# Reshaping a minibinder against FliL

The surface this binder covers on the flagellar protein FliL, from an unclassified Acidobacteriota bacterium, spans several strands, their adjoining loops and the side of a helix. It mixes nonpolar patches with polar and acidic groups, and the 64-residue binder lays two helices across it.

Target sequence: MSTPELQPVAGKARGKGLMILLLVVGLAGGGGGAYWWVSRTAGVAAAPREIPLSERGLVPFEPFMVNLADGAGNRFLKVNLQLVLEDARSAEKVLTTPVVVSRMRSEILELLTEQTAGALVTPEGKSALKTAIADRLEPVLSGGKVVDVLFSEFVVQF

Starting binder: SEAALRALIIRAFDRWANRRVRELQELLERAQEEGDEEGIEKYKREFREFIAIQRAFYARFYAQ

Folding the sequences together gives this model.
């Protein structure tokens, strides 16, 4: 019963470790790279005036991960969204008032949990969701206006 | 692929943006509690800079 023991080959651990390291470096460096890229273009481009966003304000939110109203319990939505407000002053007012941001997040969360996966995979369903978000949030904004909702990531898991 | 790299860059920016908002909100709250009027104006100015950076980032990605 002496055991020439089976030992894990260190090569496998080294390979996986390198992949994990590259992923972590990529994620950490990506944020810095995006900032550097935006800073260069923002200075050189003189704030793109042709687009509707040049005079708007954006309010970001932490990612939403919610269970959808489908009943199977394994349908979910992951979404990153930003609110486009009428002007930058409105966005500054919201961002400098954390209770308002928390209130807005709560309203969005409630609305998202009412959705179904089938509705959200259609362009009509996404457009309806944007409208519903804007309508739900305008009373919270106290004079600000939501002019658009941008989805930077929108994943429906069936 | 190019689409995967684009998605990674956007996710990285979103993480930075949310972290930056939390940092500035905490700094502003502390300045308000301490009555640091210079700090309050500084952090509000940094919020304006953040908003400008965020606009430039998304305008570039949506204008393409």
């Amino acid at each position: 019963m002496s055991t020439p023991e089976l030992q894990p080959v260190a090569g496998k651990a080294r390979g996986k470790g390198l992949m994990i390291l590259l992923l972590v470096v990529g994620l950490a460096g990506g944020g810095g790279g995006a900032y550097w890229w935006v800073s260069r273009t923002a200075g050189v481009a003189a704030a793109p005036r042709e687009i509707p966003l040049s005079e708007r304000g954006l309010v970001p939110f932490e990612p939403f991960m919610v269970n959808l109203a489908d009943g199977a319990g394994n349908r979910f939505l992951k979404v990153n969204l930003q609110l486009v407000l009428e002007d930058a002053r409105s966005a500054e007012k919201v961002l400098t008032t954390p209770v308002v941001v928390s209130r807005m997040r709560s309203e969005i969360l409630e609305l998202l949990t009412e959705q179904t996966a089938g509705a959200l995979v259609t362009p009509e369903g996404k457009s309806a969701l944007k409208t519903a978000i804007a309508d739900r949030l305008e009373p919270v904004l106290s004079g600000g206006k939501v002019v658009d909702v941008l989805f930077s990531e929108f994943v429906v898991q069936f | 692929s190019e689409a995967a790299l684009r998605a990674l860059i956007i996710r990285a920016f979103d993480r930075w943006a949310n972290r930056r908002v939390r940092e500035l909100q905490e700094l502003l709250e502390r300045a308000q509690e301490e009555g640091d009027e210079e700090g309050i104006e500084k952090y509000k100015r940094e919020f304006r800079e953040f908003i400008a950076i965020q606009r430039a980032f998304y305008a570039r990605f949506y204008a393409q």

Every structure and every change in binding described here comes from computation, not experiment. Each variant is compared with the template, the best design so far. Replacements are always in the binder.

## F47L

Phe47, in the binder's second helix, rests against target Leu95 and Thr96. What happens with leucine there?

Result: Predicted binding is far weaker, and the template stays. No reliable complex emerges. The smaller side chain may cover this patch less well in the starting design.

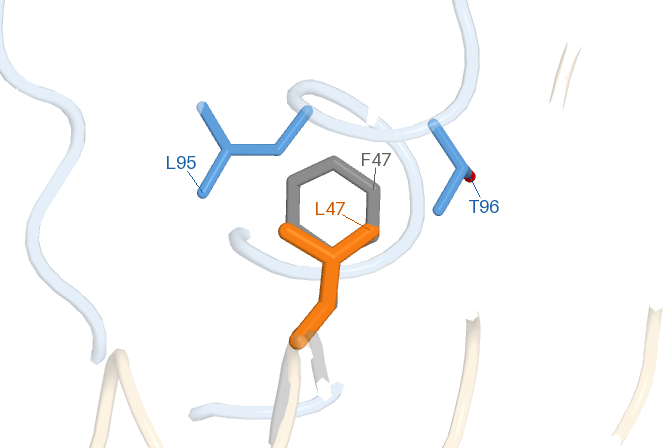
F47L overlaid on the earlier pose near target Leu95 and Thr96, with the old side chain gray, the new one orange and target residues blue. Only one of the repeated predictions is pictured each time, with dashes for its possible hydrogen bonds; the text counts only contacts that most of the models share.

## A63P

Binder Ala63, in the terminal loop, has no consistent target contact. Does proline make a difference?

Result: The variant ranks higher and becomes the template. Pro63 also lacks a lasting contact, but binder Arg55 now packs against target Arg56. Proline restricts the backbone and may steady the tail.

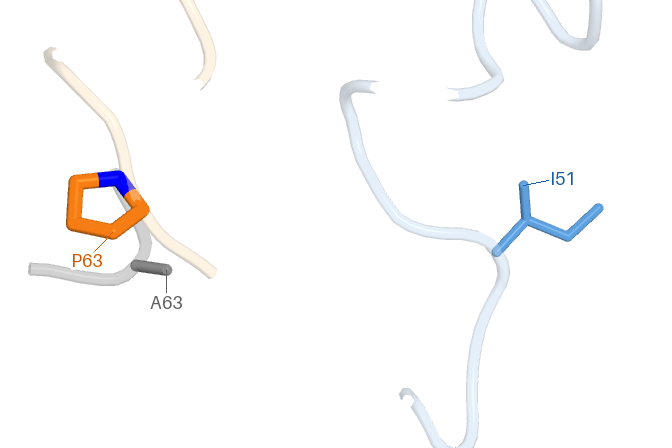
A63P beside target Ile51.

## R15E/F47L/Q54N

Binder Arg15, in the first helix, has no regular partner. Phe47 meets target Leu95 and Thr96, while Gln54, in the second helix, lies against target Leu58 and Pro60. How does this combination fare?

Result: Predicted binding is much stronger, and all three replacements are kept. Asn54 hydrogen-bonds to target Gln82, Leu47 holds the old ring's partners, and Glu15 has none. Binder Tyr58 gains packing on target Ser152, while Val21 and Phe50 lose theirs on target Leu95. The shorter amide may suit Gln82, though no replacement is isolated. Leucine at 47 is evidently tolerated in this setting.

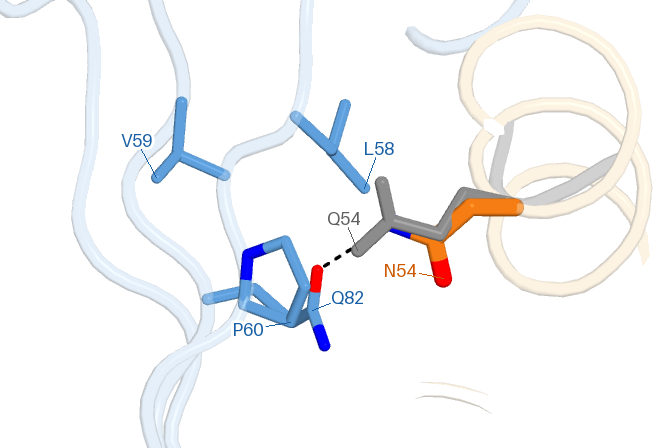
Q54N among target Leu58, Val59, Pro60 and Gln82.

## L47F/I51K

Binder Leu47 touches target Leu95 and Thr96. A helical turn away, Ile51 nestles among target Ala88, Ala91, Glu92 and Leu95. What do phenylalanine and lysine do here?

Result: This pair is far inferior by the score and is dropped. The complex cannot be modelled with confidence. Lysine may put a charge into a largely nonpolar site, although this variant alone cannot separate the replacements.

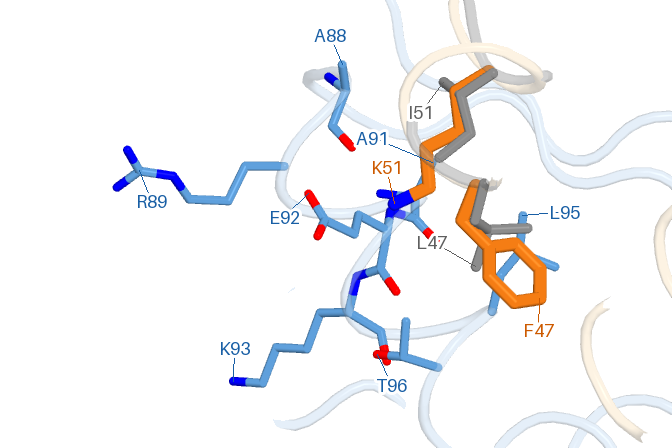
L47F/I51K overlaid on the earlier pose near target Ala88, Ala91, Glu92, Leu95 and Thr96.

## R45Q/L47F

Binder Arg45, in the second helix, makes no stable contact, and Leu47 sits on target Leu95 and Thr96. How do glutamine and phenylalanine compare?

Result: The pair is predicted to improve binding and enters the template. Phe47 covers the same partners, binder Val21 regains target Leu95, and Gln45 has no regular contact. The ring may fill the patch better, though glutamine could contribute. This points to lysine as the previous variant's problem.

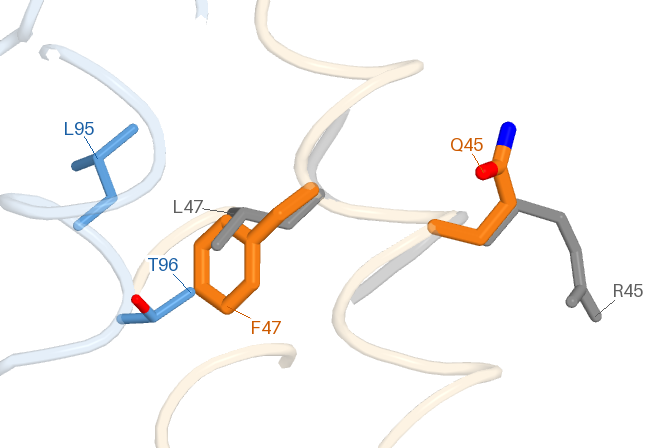
R45Q/L47F near target Leu95 and Thr96, with the old binder overlaid on the new pose.

## I51R

Binder Ile51 packs against target Ala88, Ala91, Glu92 and Leu95. What if it alone becomes arginine?

Result: The variant ranks far lower, with no dependable pose, and is discarded. As with lysine, nearby Glu92 apparently cannot compensate for replacing a compact hydrophobic group with a long, charged one.

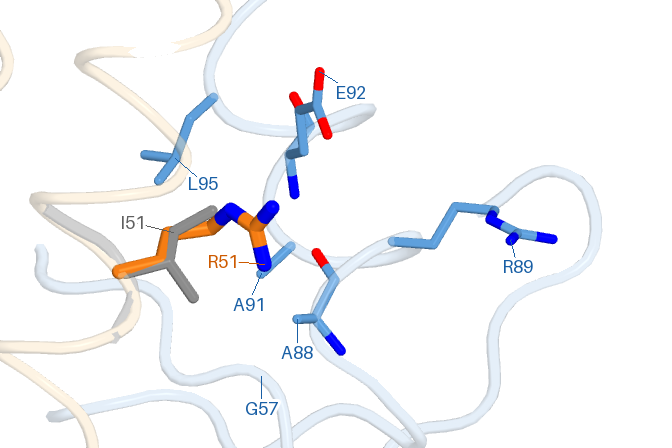
I51R overlaid on the earlier pose near target Ala88, Ala91, Glu92 and Leu95.

## Y58R/P63F

Binder Tyr58, in the second helix, packs on target Leu58, Gln82 and Ser152 and hydrogen-bonds to that serine. Pro63 has no steady partner. What follows from arginine and phenylalanine?

Result: Predicted binding is weaker, so neither is kept. Arg58 retains Leu58 and Gln82 but loses Ser152, while Phe63 reaches target Leu150. Binder Asn18 and Tyr62 lose hydrogen bonds to the backbone of target Glu62 and Phe151, respectively. These losses may outweigh the new packing.

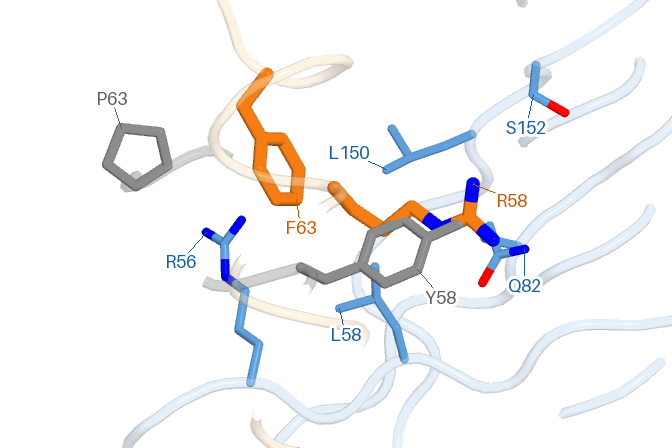
Y58R/P63F near target Leu58, Gln82, Leu150 and Ser152.

## R22D/L28T/K44Q

In the binder's first helix, Arg22 forms a salt bridge with target Glu62, and Leu28 leans on target Thr96. Lys44, in the second, grazes target Glu92 and Thr96. How do aspartate, threonine and glutamine fare?

Result: The set is predicted to impair binding severely and is left behind. No trustworthy pose is found. Aspartate could repel Glu62 and threonine offers less nonpolar surface, but their shares are unknown.

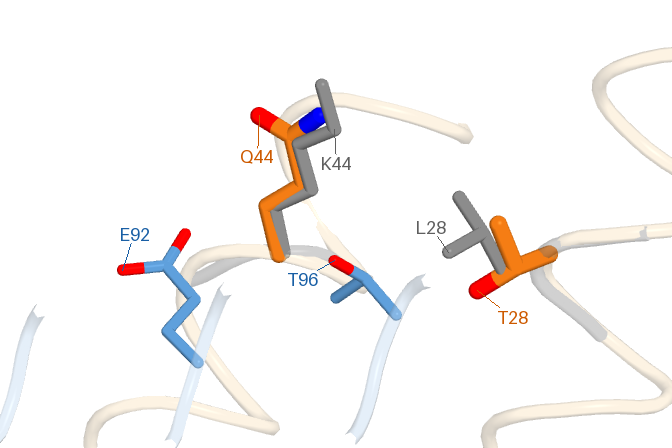
L28T and K44Q overlaid on the earlier pose near target Glu92 and Thr96.

## F13M/L28Y/F57W

Binder Phe13, in the first helix, contacts target Ala34, and Leu28 contacts target Thr96. Phe57, in the second, brushes target Val38. What is the effect of methionine, tyrosine and tryptophan?

Result: Predicted binding is much weaker, and the template stands. The larger rings might cause crowding, but the pose is too uncertain to explain the result.

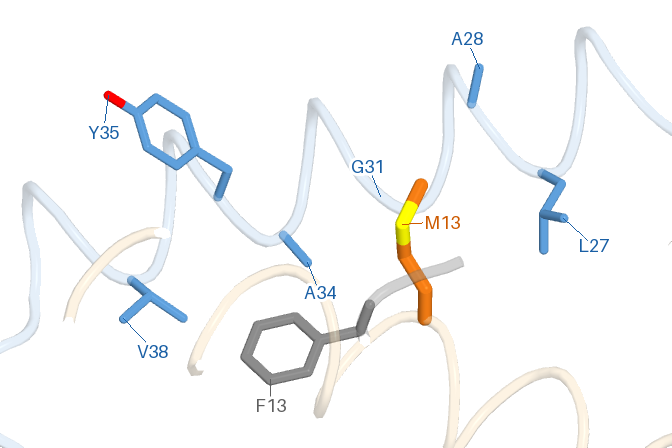
F13M near target Gly31, Ala34, Tyr35 and Val38.

## A12Q/F57Y

Binder Ala12, in the first helix, lacks a regular partner, and Phe57 only skims target Val38. What do these more polar side chains bring?

Result: The variant is inferior by the score and is not retained. Gln12 just reaches target Leu27, Tyr57 has no lasting contact, and binder Tyr58 gains a hydrogen bond to target Gln82. These shifts offer no clear explanation.

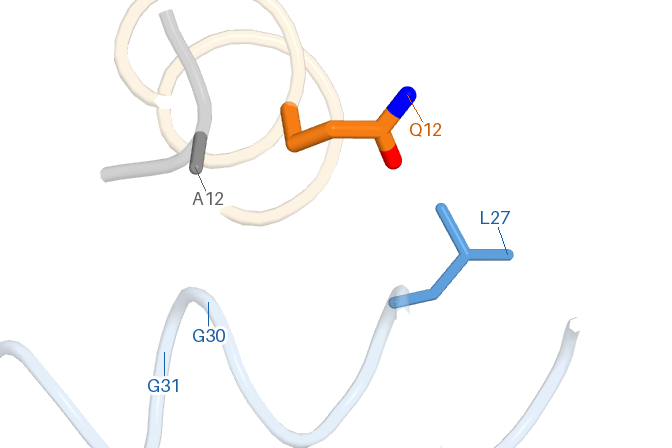
A12Q near target Leu27, Gly30 and Gly31.

## F13H/A52K

Binder Phe13 packs on target Ala34, while Ala52, in the second helix, has no consistent contact. What happens with histidine and lysine?

Result: The variant ranks higher and takes over as template. Neither new residue holds a target contact. Binder Trp16 leaves target Gly31, and binder Arg11 no longer sits near the like-charged target Lys78. Relief of that repulsion may help, and packing on Ala34 appears dispensable.

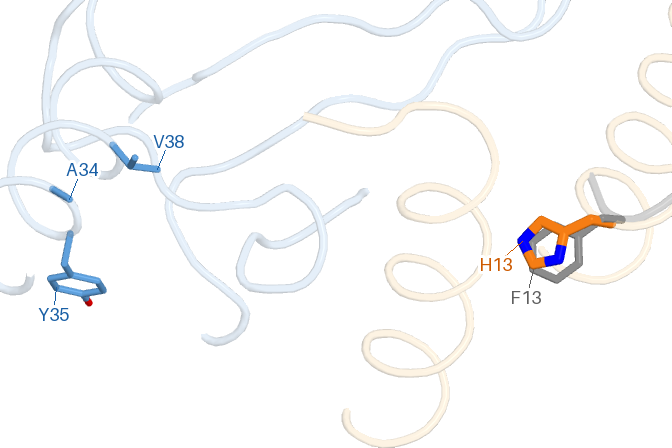
F13H near target Ala34, Tyr35 and Val38.

## D14N/F61Y

Binder Asp14, in the first helix, hydrogen-bonds to target Ser152. Phe61, ending the second, has no steady partner. Do asparagine and tyrosine change anything?

Result: Predicted binding is essentially unchanged, as is the template. Asn14 preserves the hydrogen bond, suggesting that it needs no charge, and Tyr61 finds no regular partner.

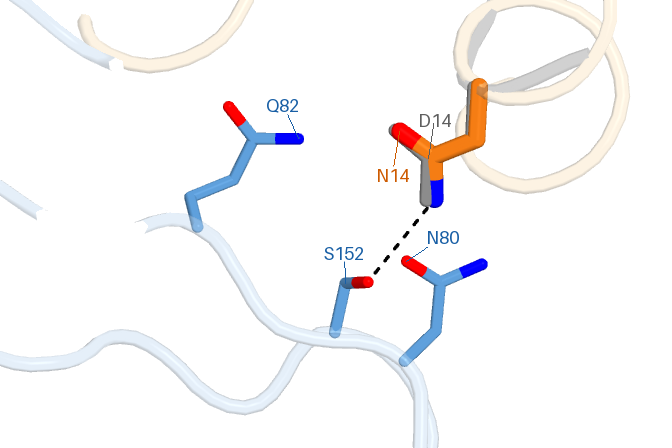
D14N near target Asn80, Gln82 and Ser152, with the old binder overlaid on the new pose.

## F50Q

Binder Phe50, in the second helix, lies against target Pro60 and Leu95. How does glutamine compare?

Result: It is predicted to impair binding, and Phe50 stays. Gln50 makes only glancing contact with both residues, probably because a slim polar chain covers them less well than a broad ring.

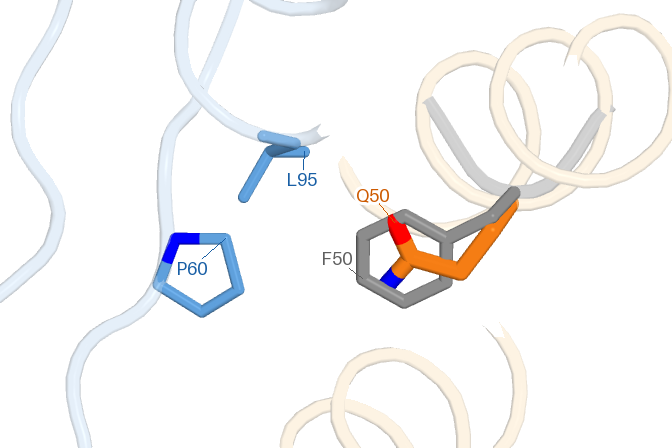
F50Q beside target Pro60 and Leu95.

## A17V/F47G/F50L

Binder Ala17, in the first helix, has no stable contact. Phe47 covers target Leu95 and Thr96, and Phe50 covers target Pro60 and Leu95. What do valine, glycine and leucine do?

Result: This variant ranks much lower and is set aside. Val17 reaches Pro60, but neither Gly47 nor Leu50 keeps a steady contact. Losing both rings likely uncovers the patch, and glycine may loosen the helix.

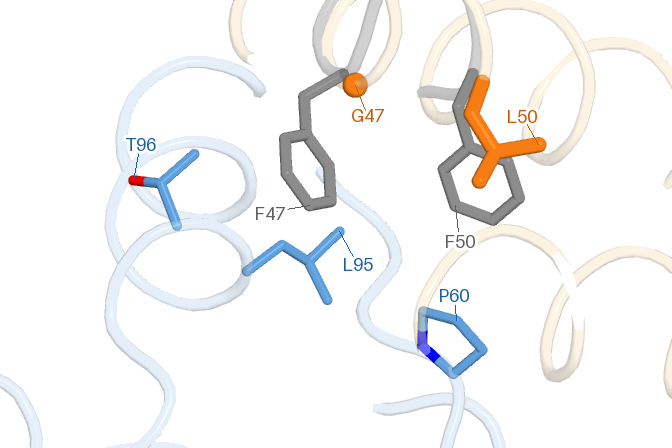
F47G and F50L near target Pro60, Leu95 and Thr96.

## F50H/I51P

Binder Phe50 and Ile51 both touch target Leu95, with Phe50 extending to Pro60 and Ile51 to Ala88, Ala91 and Glu92. What if they become histidine and proline?

Result: Predicted binding is far weaker, without a credible pose, and the template is retained. Proline may disrupt the helix and histidine adds polarity, so either could contribute.

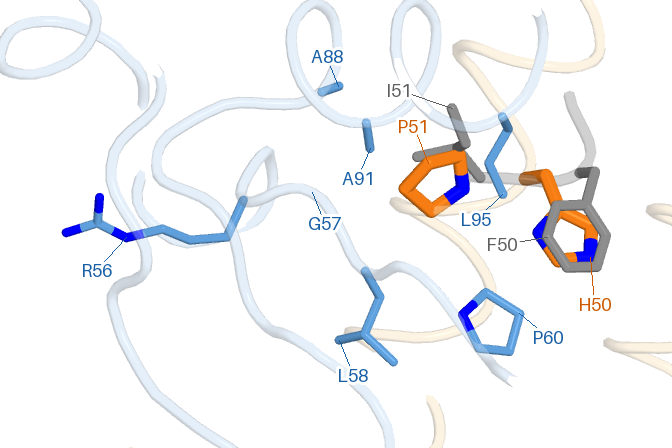
F50H/I51P near target Pro60, Ala88, Ala91 and Leu95.

## R22L/L28F

Binder Arg22 pairs with target Glu62, and Leu28 rests on target Thr96. How do leucine and phenylalanine perform?

Result: The variant ranks lower and is not adopted. Phe28 still packs on Thr96, but Leu22 scarcely reaches Glu62. The lost salt bridge is a plausible cause, though it is not tested alone.

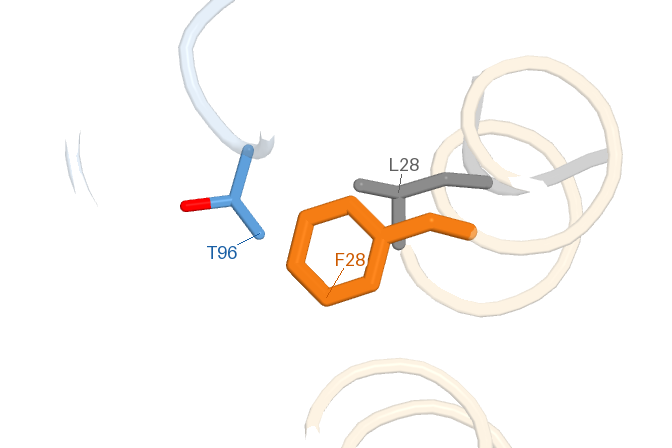
L28F beside target Thr96.

## What the predictions favor

The best design carries F13H/R15E/R45Q/A52K/Q54N/A63P. It ranks far above the start, and its interface is confidently modelled.

Final binder: SEAALRALIIRAHDEWANRRVRELQELLERAQEEGDEEGIEKYKQEFREFIKINRAFYARFYPQ

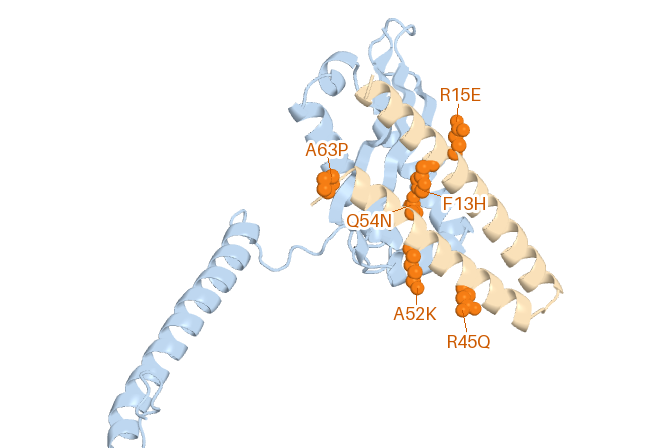
The final complex, with the target pale blue, the binder pale orange and side chains that differ from the start as orange spheres.

The predictions favor nonpolar coverage around target Leu95: aromatic rings at binder positions 47 and 50, isoleucine at 51, and leucine at 28 against target Thr96. Leucine at 47 is tolerated only in some settings.

Around this patch, they favor matched polar partners. Binder Asn54 hydrogen-bonds to target Gln82, with Tyr58 packed alongside, and aspartate or asparagine at 14 serves target Ser152. Binder Arg11, Arg22 and Arg48 pair with target Glu153, Glu62 and Glu92, respectively, although none is tested alone. Proline suits the tail at 63.

They argue against a long positive side chain at 51, a polar one at 50 and removal of both central rings. More tentatively, they disfavor glycine or proline within the contacting helix and loss of the positive charge facing target Glu62.